Scientist: How does a binder grip a surface that sets a cluster of carboxylates beside aromatic rings? Acidic groups are costly to pull out of water, while rings offer room for packing. That is the problem at this largely helical site on the head-to-tail adaptor from Halobacteria.

The target sequence is: MFIDPLRLERRLREEFGDGEGASRVVVRQAVDLADSGQYQADAGTTLTNDVVLEELADAPDGGPTERWNWWIGSLEAAYGGYGRFGIQQYRTTE

The starting nanobody is: EVQLLESGGGEVQPGGSLRLSCAASGFTISDYIMSWYRQAPGKQREWVSHIRIRGSTKYAESVKGRFTISRDNAKNTLYLQMSSLRAEDTAVYYCARGLPGVPNKPDVWGQGTLVTVKP

Predicted structure:
């Protein structure tokens, strides 16, 4: 199983806290990243719910959106070409 | 000055056990994703296991249930406990450091320690 949107949304809310709609936006971006094939090509493994959850858990404090953008930034620095998967948002003071 | 030094390799009979150690210097291992890889003669280096910053672990299917990765943060040391060893586990084993967010692209490697499982 690759990305299961409903289960991933639930797990993101449980693991990282709930911002109304934040987990759903992350799920949309995760589906888009998975569909692009870019992560599998660069990392050599399939993007799954568990991969998303494991990588975002390593992020500094923050909700789902902040953690996602942190991870996309890490992938951008390592491989390039990931910026389009970031989530437009306002900065928090953390 | 960043270094990884593996030890604990040797010869063992099939079904035997070994514990590999990786002493890290120049950085704090709990800030990174630490991994074990191995390379058998004539083959490409393959991933074996990792332990993430918050302590969760993952294993290659070929070693799941037989190998256990762990770390001692106070000693700044990574371990691989190997059990039920088979001839196909014969390889040079490498310790590797991975950046958060990119565990599958290690930036520091040890020199390796040889594990030989006798036929």
């Amino acid at each position: 199983m690759f990305i299961d949107p409903l289960r991933l949304e639930r797990r993101l809310r449980e693991e990282f806290g709930d911002g109304e709609g934040a987990s759903r936006v992350v799920v949309r971006q995760a589906v888009d990243l998975a569909d692009s094939g870019q992560y599998q090509a660069d990392a050599g493994t399939t993007l799954t719910n568990d991969v998303v959850l494991e990588e975002l858990a390593d992020a500094p404090d923050g909700g789902p959106t902040e953690r996602w953008n942190w991870w996309i930034g890490s992938l951008e620095a390592a491989y390039g070409g990931y910026g389009r998967f970031g989530i437009q948002q306002y900065r928090t003071t953390e | 000055e960043v270094q990884l030094l593996e030890s604990g390799g040797g010869e063992v009979q099939p079904g035997g056990s070994l514990r590999l150690s990786c002493a890290a210097s120049g950085f704090t291992i709990s800030d990174y994703i630490m991994s074990w890889y191995r390379q058998a003669p004539g083959k490409q280096r393959e991933w074996v296991s990792h332990i993430r910053i918050r302590g969760s672990t993952k294993y290659a299917e070929s070693v799941k249930g037989r190998f256990t990765i762990s770390r001692d943060n106070a000693k700044n040391t990574l371990y691989l406990q190997m059990s039920s060893l088979r001839a196909e586990d014969t390889a040079v084993y490498y310790c590797a450091r991975g950046l958060p967010g990119v565990p599958n692209k290690p930036d520091v490697w040890g020199q390796g320690t040889l594990v030989t499982v006798k036929p």

Colleague: All structures and binding outcomes here are computed, not measured. Residues are numbered sequentially along each chain, without an antibody numbering scheme. Every mutation is in the binder, and each mutant is made from and compared with the best design so far, the reference.

Scientist: In CDR2, Arg52 rests against target Glu54 and forms salt bridges with Glu55 and Asp58, while binder Lys58 pairs with that same Glu54. Does the nanobody bind better with Arg52Lys and Lys58Asn?

Colleague: No, it is predicted to bind far worse. No reliable bound arrangement emerges, so there are no new contacts to interpret. Both mutations alter partners of the acidic cluster, and this mutant cannot separate their effects.

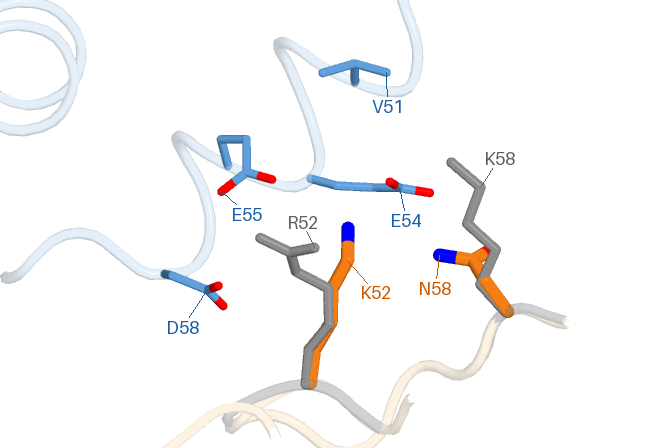
Arg52Lys and Lys58Asn overlaid on the reference pose near target Glu54, Glu55 and Asp58, with old side chains gray, new ones orange and target residues blue. In every panel, a dashed line is a polar contact in that particular model; a bond that most other predictions lack is treated as absent in the text.

Scientist: In CDR3, Lys105 hydrogen-bonds to the backbone of target Ala78 and lies against Tyr79. With Lys105Gln, is binding tightened or loosened?

Colleague: Greatly loosened, by the look of the prediction. Glutamine still touches target Tyr79 and hydrogen-bonds to it, but loses the backbone bond. Its polar amide may be a poor substitute for lysine's longer hydrocarbon stretch beside the ring.

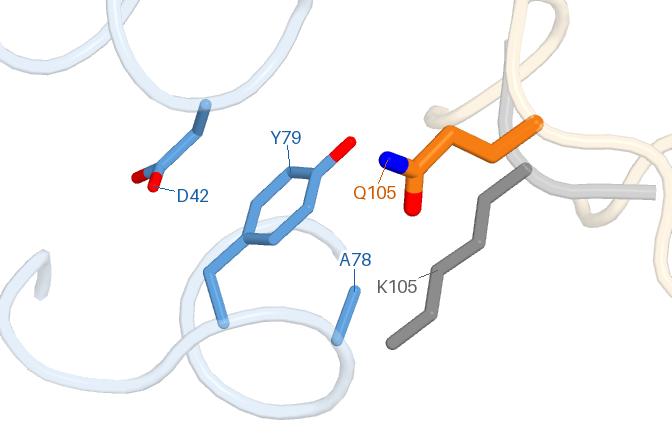
Lys105Gln with target Asp42, Ala78 and Tyr79.

Scientist: Arg54 in CDR2 hydrogen-bonds to the backbone of target Ala57 and sits near the target's positive Arg67. Gly98 in CDR3 has no consistent contact. True or false: Arg54Lys with Gly98Ser changes binding very little.

Colleague: False; predicted binding improves greatly, and this mutant becomes the reference. Lys54 keeps the bond and the like-charged neighbor, and Ser98 makes no lasting contact. Binder Ile53 now meets target Asp58, while binder Val102 leaves target Tyr79. These shifts do not readily explain the gain, and neither mutation can be credited alone.

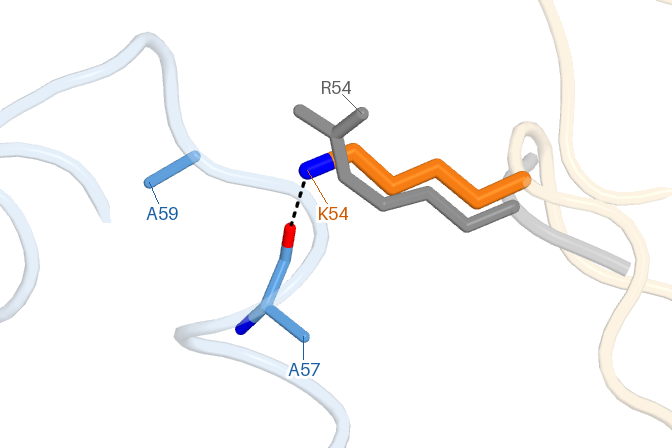
Arg54Lys with target Ala57 and Ala59.

Scientist: Val102 in CDR3 now nestles against target Leu75 and Ala78, and binder Lys105 still holds target Ala78 and Tyr79. Is the mutant with Val102Ser and Lys105Met a tighter or a looser binder?

Colleague: Much looser, as modelled. Ser102 only grazes target Glu55 and Ala78, while Met105 lies against target Ala78 and Tyr79 without the hydrogen bond. Losing valine's nonpolar contact is a plausible cause, though methionine may contribute.

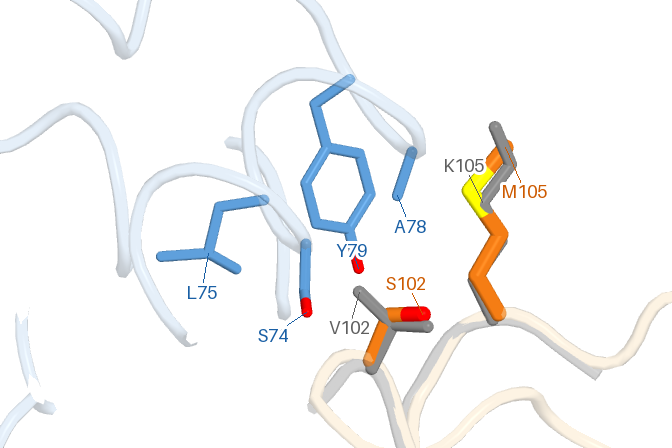
Val102Ser and Lys105Met with target Ser74, Leu75, Ala78 and Tyr79.

Scientist: Gly101 in CDR3 hydrogen-bonds through its backbone to target Trp71. Would you estimate that Gly101Glu improves, impairs or maintains binding?

Colleague: It likely impairs binding severely, according to the prediction, which yields no dependable pose. A side chain may not fit here, and this one also brings negative charge toward an acidic surface.

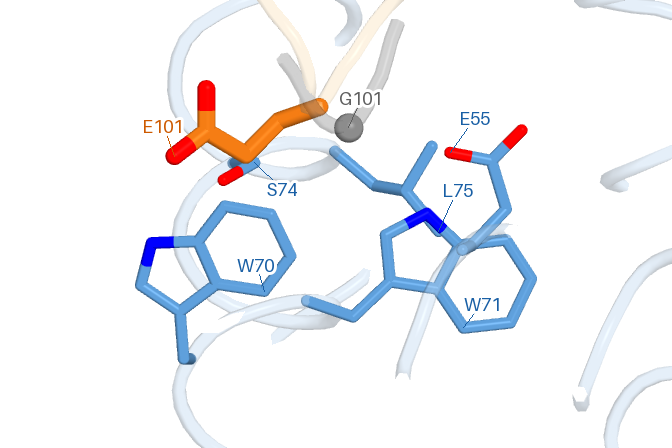
Gly101Glu overlaid on the reference pose near target Glu55, Trp70 and Trp71.

Scientist: Gly101Trp puts an uncharged aromatic residue at that same contact with target Trp71. Does the nanobody bind better?

Colleague: No, predicted binding is far worse, and the binder's placement is uncertain. Since charge cannot explain this loss, I suspect crowding, or a loop shape that depends on glycine's backbone freedom.

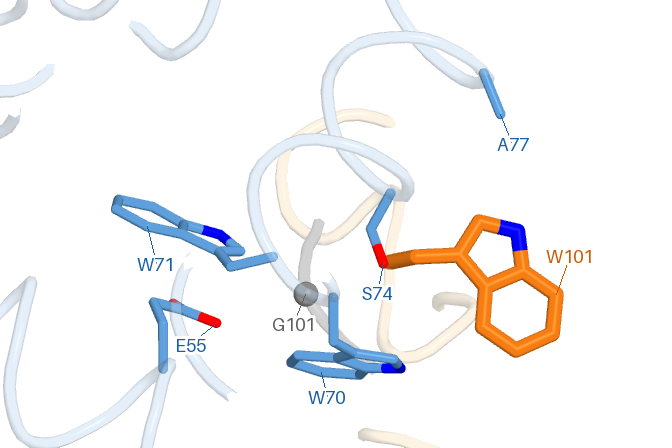
Gly101Trp overlaid on the reference pose near target Trp70, Trp71 and Ser74.

Scientist: Back at Lys105, with its bond to target Ala78 and its contact with Tyr79, does Lys105Leu tighten or loosen binding?

Colleague: Seemingly neither, in the prediction, so lysine stays. Leucine keeps the contact with target Tyr79 without the backbone bond, and binder Val102 loses touch with target Leu75. Set beside glutamine, this suggests that nonpolar contact with the ring matters more than the charge or the bond.

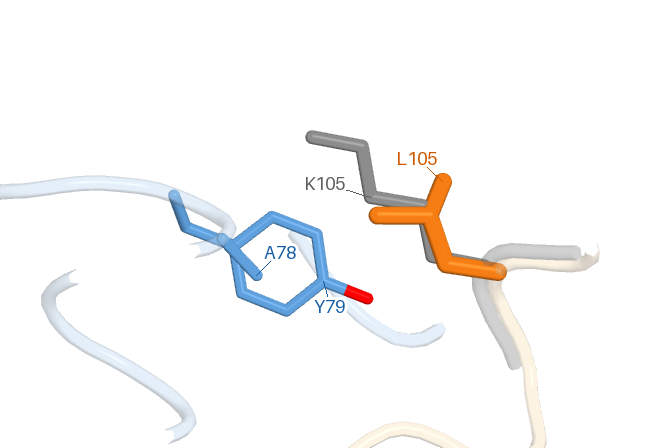
Lys105Leu with target Ala78 and Tyr79.

Scientist: Lys58Asn and Gly101Asn change the salt-bridge partner of target Glu54 and the backbone partner of target Trp71. True or false: together they change binding very little.

Colleague: False; computed binding deteriorates sharply, with no trustworthy complex. The earlier single mutations point to the loss of glycine, although this pair does not isolate it.

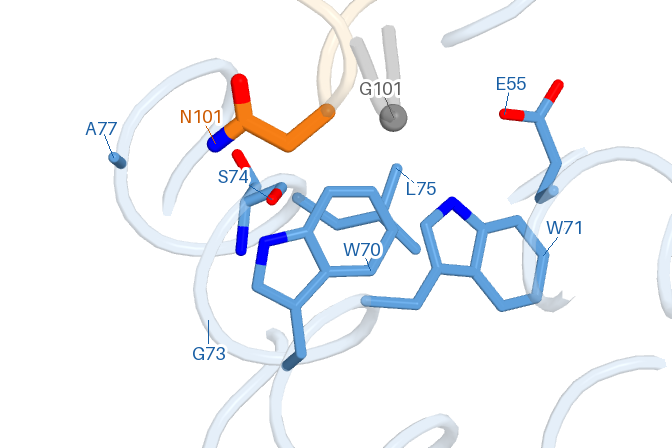
Gly101Asn overlaid on the reference pose near target Trp70, Trp71 and Ser74.

Scientist: Lys54 bonds to the backbone of target Ala57 near Arg67, and Asn104 in CDR3 touches target Ala43. Do Lys54Tyr and Asn104Ala make a tighter or a looser binder?

Colleague: Neither; predicted affinity roughly matches the reference, which is retained. Tyr54 leans on target Asp58, and Ala104 still reaches target Ala43. Both positions seem tolerant, unless opposing effects cancel.

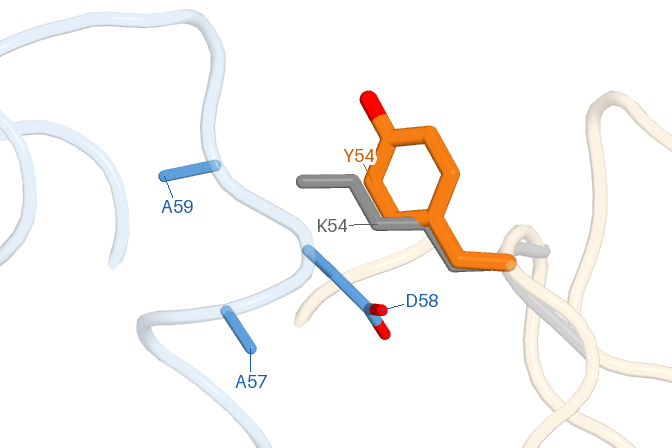
Lys54Tyr with target Ala57, Asp58 and Ala59.

Scientist: Ile53 in CDR2 rests on target Asp58. Is Ile53Val expected to improve, impair or maintain binding?

Colleague: It is expected to maintain it, more or less, and isoleucine stays. The shorter valine has no persistent contact with the target, which suggests that this bit of packing contributes little.

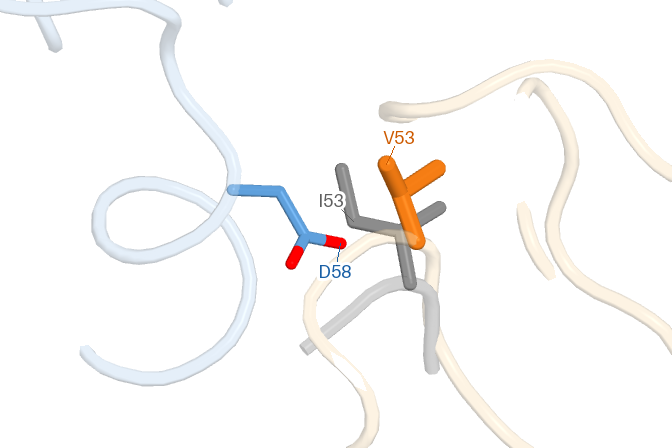
Ile53Val with target Asp58.

Scientist: Ile33 in CDR1 just brushes target Asp58. Is binding better with Ile33Val plus Gly101Asn, at the backbone contact with target Trp71?

Colleague: No, far worse in the prediction, and no clear binding mode appears. Trimming a marginal contact seems a less likely cause than replacing the glycine, but Ile33Val is not assessed alone.

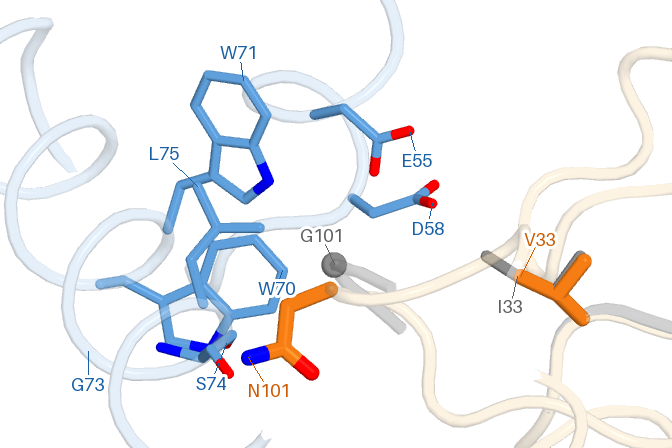
Gly101Asn and Ile33Val overlaid on the reference pose near target Asp58, Trp70 and Trp71.

Scientist: Binder Lys58 pairs with target Glu54, and binder Asn104 touches target Ala43. With Lys58Asn and Asn104His, is binding tightened or loosened?

Colleague: Seemingly neither, as computed, and the reference stands. Asn58 hydrogen-bonds to target Glu54, and His104 keeps the contact with target Ala43. A neutral hydrogen bond can apparently stand in for the salt bridge. That makes Arg52Lys and Gly101Asn the likelier culprits in the earlier pairs containing Lys58Asn.

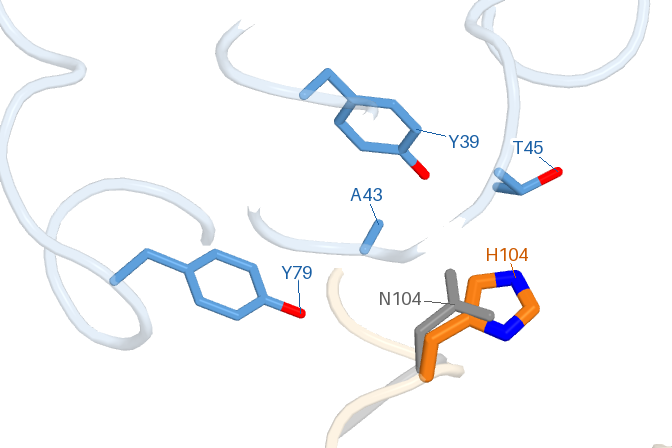
Asn104His with target Tyr39, Ala43, Thr45 and Tyr79.

Scientist: Gly101Lys adds a flexible, positive side chain where the binder's backbone meets target Trp71. True or false: binding changes very little.

Colleague: False; modelled binding falls steeply, leaving no credible pose. Negative, aromatic and positive replacements all fare badly, so the constraint is probably space or backbone geometry.

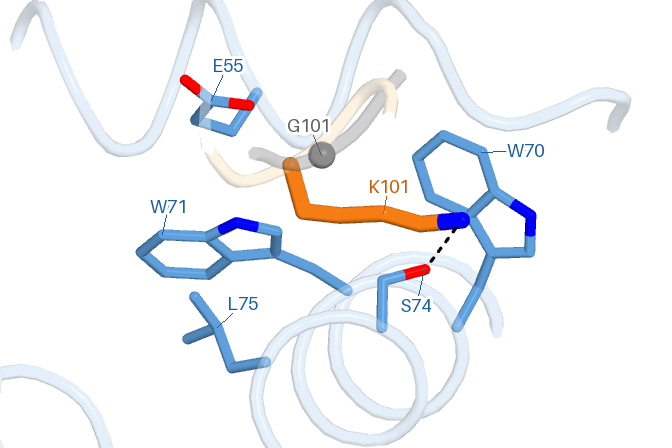
Gly101Lys with target Glu55, Trp70 and Trp71.

Scientist: Lys58Tyr and Lys105Met replace the lysine that pairs with target Glu54 and the one that holds target Ala78 and Tyr79. Is this mutant tighter or looser?

Colleague: Far looser, by prediction, with no placement firm enough to show why. Each lysine can be replaced in other mutants, so the trouble may be these particular side chains, or the removal of two positive charges at once near an acidic target.

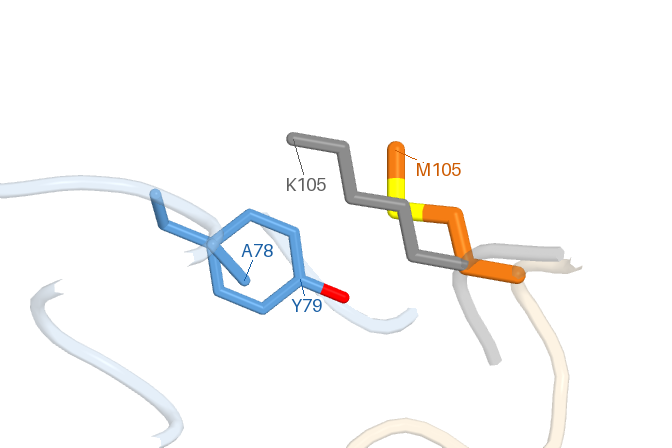
Lys105Met with target Ala78 and Tyr79.

Scientist: Ile53His changes the residue resting on target Asp58, and Lys105Leu the one beside target Ala78 and Tyr79. Do you estimate that the pair improves, impairs or maintains binding?

Colleague: It likely impairs it badly, as modelled, and the complex is poorly defined. Leucine is tolerated alone, so suspicion falls on histidine or the combination. The ring may fit poorly where branched aliphatic residues sit comfortably.

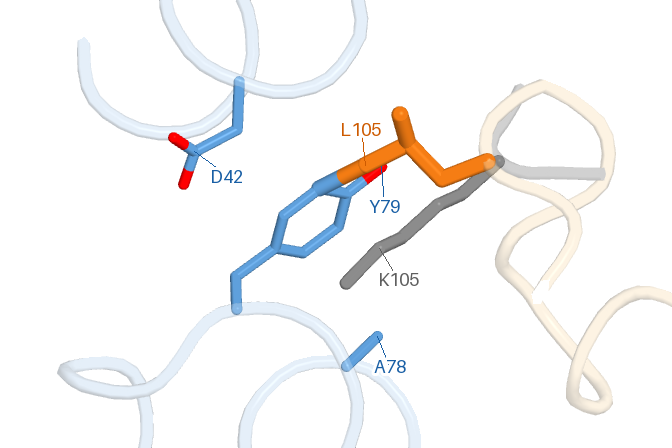
Lys105Leu with target Asp42, Ala78 and Tyr79.

Scientist: In the reference, Arg52 lies against target Glu54 and Asp58 and forms salt bridges with Glu55 and Asp58. Does the nanobody bind better with Arg52Glu?

Colleague: No, it is predicted to bind far worse, without a convincing pose. A carboxylate facing three acidic residues is probably repelled.

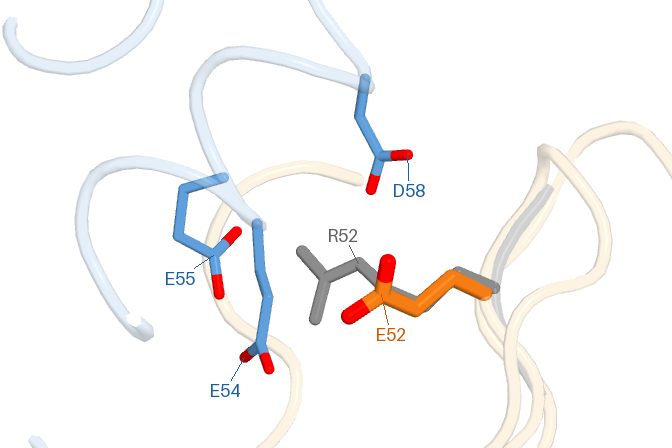
Arg52Glu overlaid on the reference pose near target Glu54, Glu55 and Asp58.

Scientist: Ile53Gln and Gly101Leu alter the residues that meet target Asp58 and Trp71, respectively. Is binding tightened or loosened?

Colleague: Greatly loosened, judging by the prediction, and the new contacts cannot be assigned. This fits the apparent need for glycine, and leaves the effect of glutamine unknown.

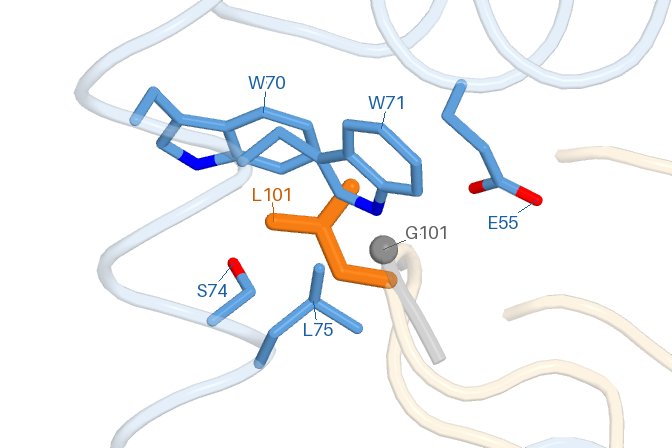
Gly101Leu overlaid on the reference pose near target Trp70, Trp71 and Leu75.

Scientist: Arg52Tyr puts a neutral ring in place of the arginine that touches target Glu54 and bridges to Glu55 and Asp58. True or false: binding changes very little.

Colleague: False; predicted binding improves, and this mutant becomes the reference. Tyr52 lies across all three acidic residues and hydrogen-bonds to target Glu55. The backbones of binder Ile53 and Lys54 gain hydrogen bonds to target Asp58, and Lys54 gains a salt bridge with target Asp61. In exchange, Ile53 stops packing against target Asp58, Lys54 releases target Ala57, and binder Val102 leaves target Leu75. The ring may seat CDR2 so that the new bonds more than repay arginine's lost salt bridges.

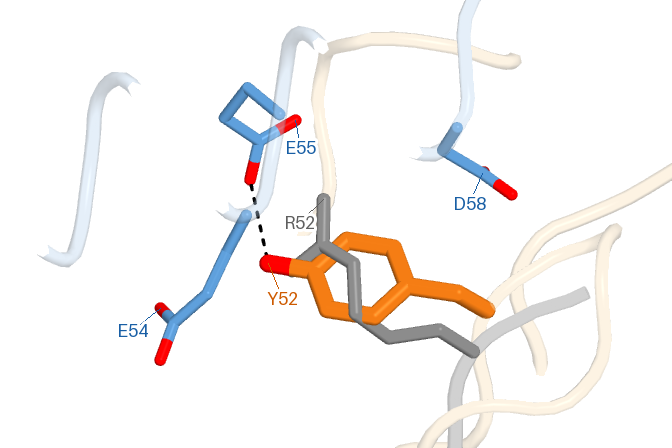
Arg52Tyr with target Glu54, Glu55 and Asp58.

Scientist: Tyr52Ala removes that ring from target Glu54, Glu55 and Asp58, along with its hydroxyl. Is this a tighter or a looser binder?

Colleague: Much looser in the prediction, with no well-defined complex. Merely removing arginine is apparently not enough, and the position seems to need a side chain that can cover the acidic patch and bond to it.

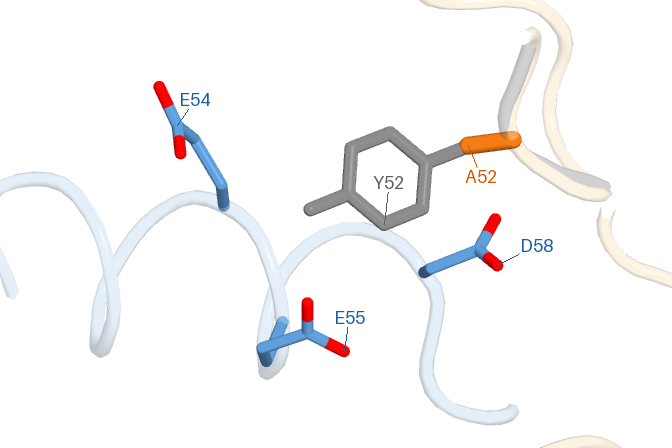
Tyr52Ala overlaid on the reference pose near target Glu54, Glu55 and Asp58.

Scientist: Which design ranks highest overall?

Colleague: The one carrying Arg52Tyr, Arg54Lys and Gly98Ser. It is predicted to bind far better than the start, and its interface is modelled with confidence.

Its sequence is: EVQLLESGGGEVQPGGSLRLSCAASGFTISDYIMSWYRQAPGKQREWVSHIYIKGSTKYAESVKGRFTISRDNAKNTLYLQMSSLRAEDTAVYYCARSLPGVPNKPDVWGQGTLVTVKP

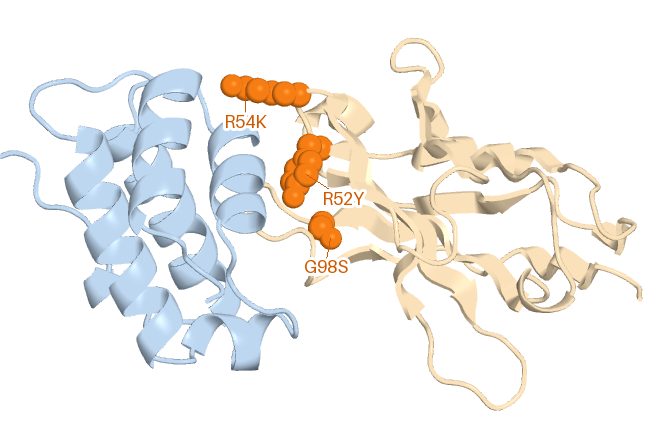
The whole final complex, with the target pale blue, the binder pale orange and the side chains that differ from the start as orange spheres.

Scientist: What does this target want from a binder, then?

Colleague: The predictions favor CDR2 on the acidic cluster and CDR3 on the aromatic patch. In CDR2, they prefer a large hydrogen-bond donor at position 52, with tyrosine ahead of arginine, so an acidic surface need not be met everywhere by positive charge. Position 53 accepts isoleucine or valine. Lys54 reaches target Asp61, though its benefit is never separated from that of Ser98. Position 58 suits a donor to target Glu54, either lysine or apparently asparagine.

In CDR3, they favor Gly101 bonding to target Trp71, flanked by nonpolar contacts: Pro100 on target Trp70, Val102 on target Ser74, Ala78 and Tyr79, and Pro103 on target Glu55. The prolines are never varied, so their importance is untested. Position 104 seems permissive, while 105 does best with lysine or leucine against target Tyr79.

The predictions argue against replacing Gly101, against glutamate or alanine at 52, and against glutamine at 105. Lysine at 52, histidine at 53, serine at 102, and tyrosine at 58 with methionine at 105 also look risky, though that evidence comes only from double mutants.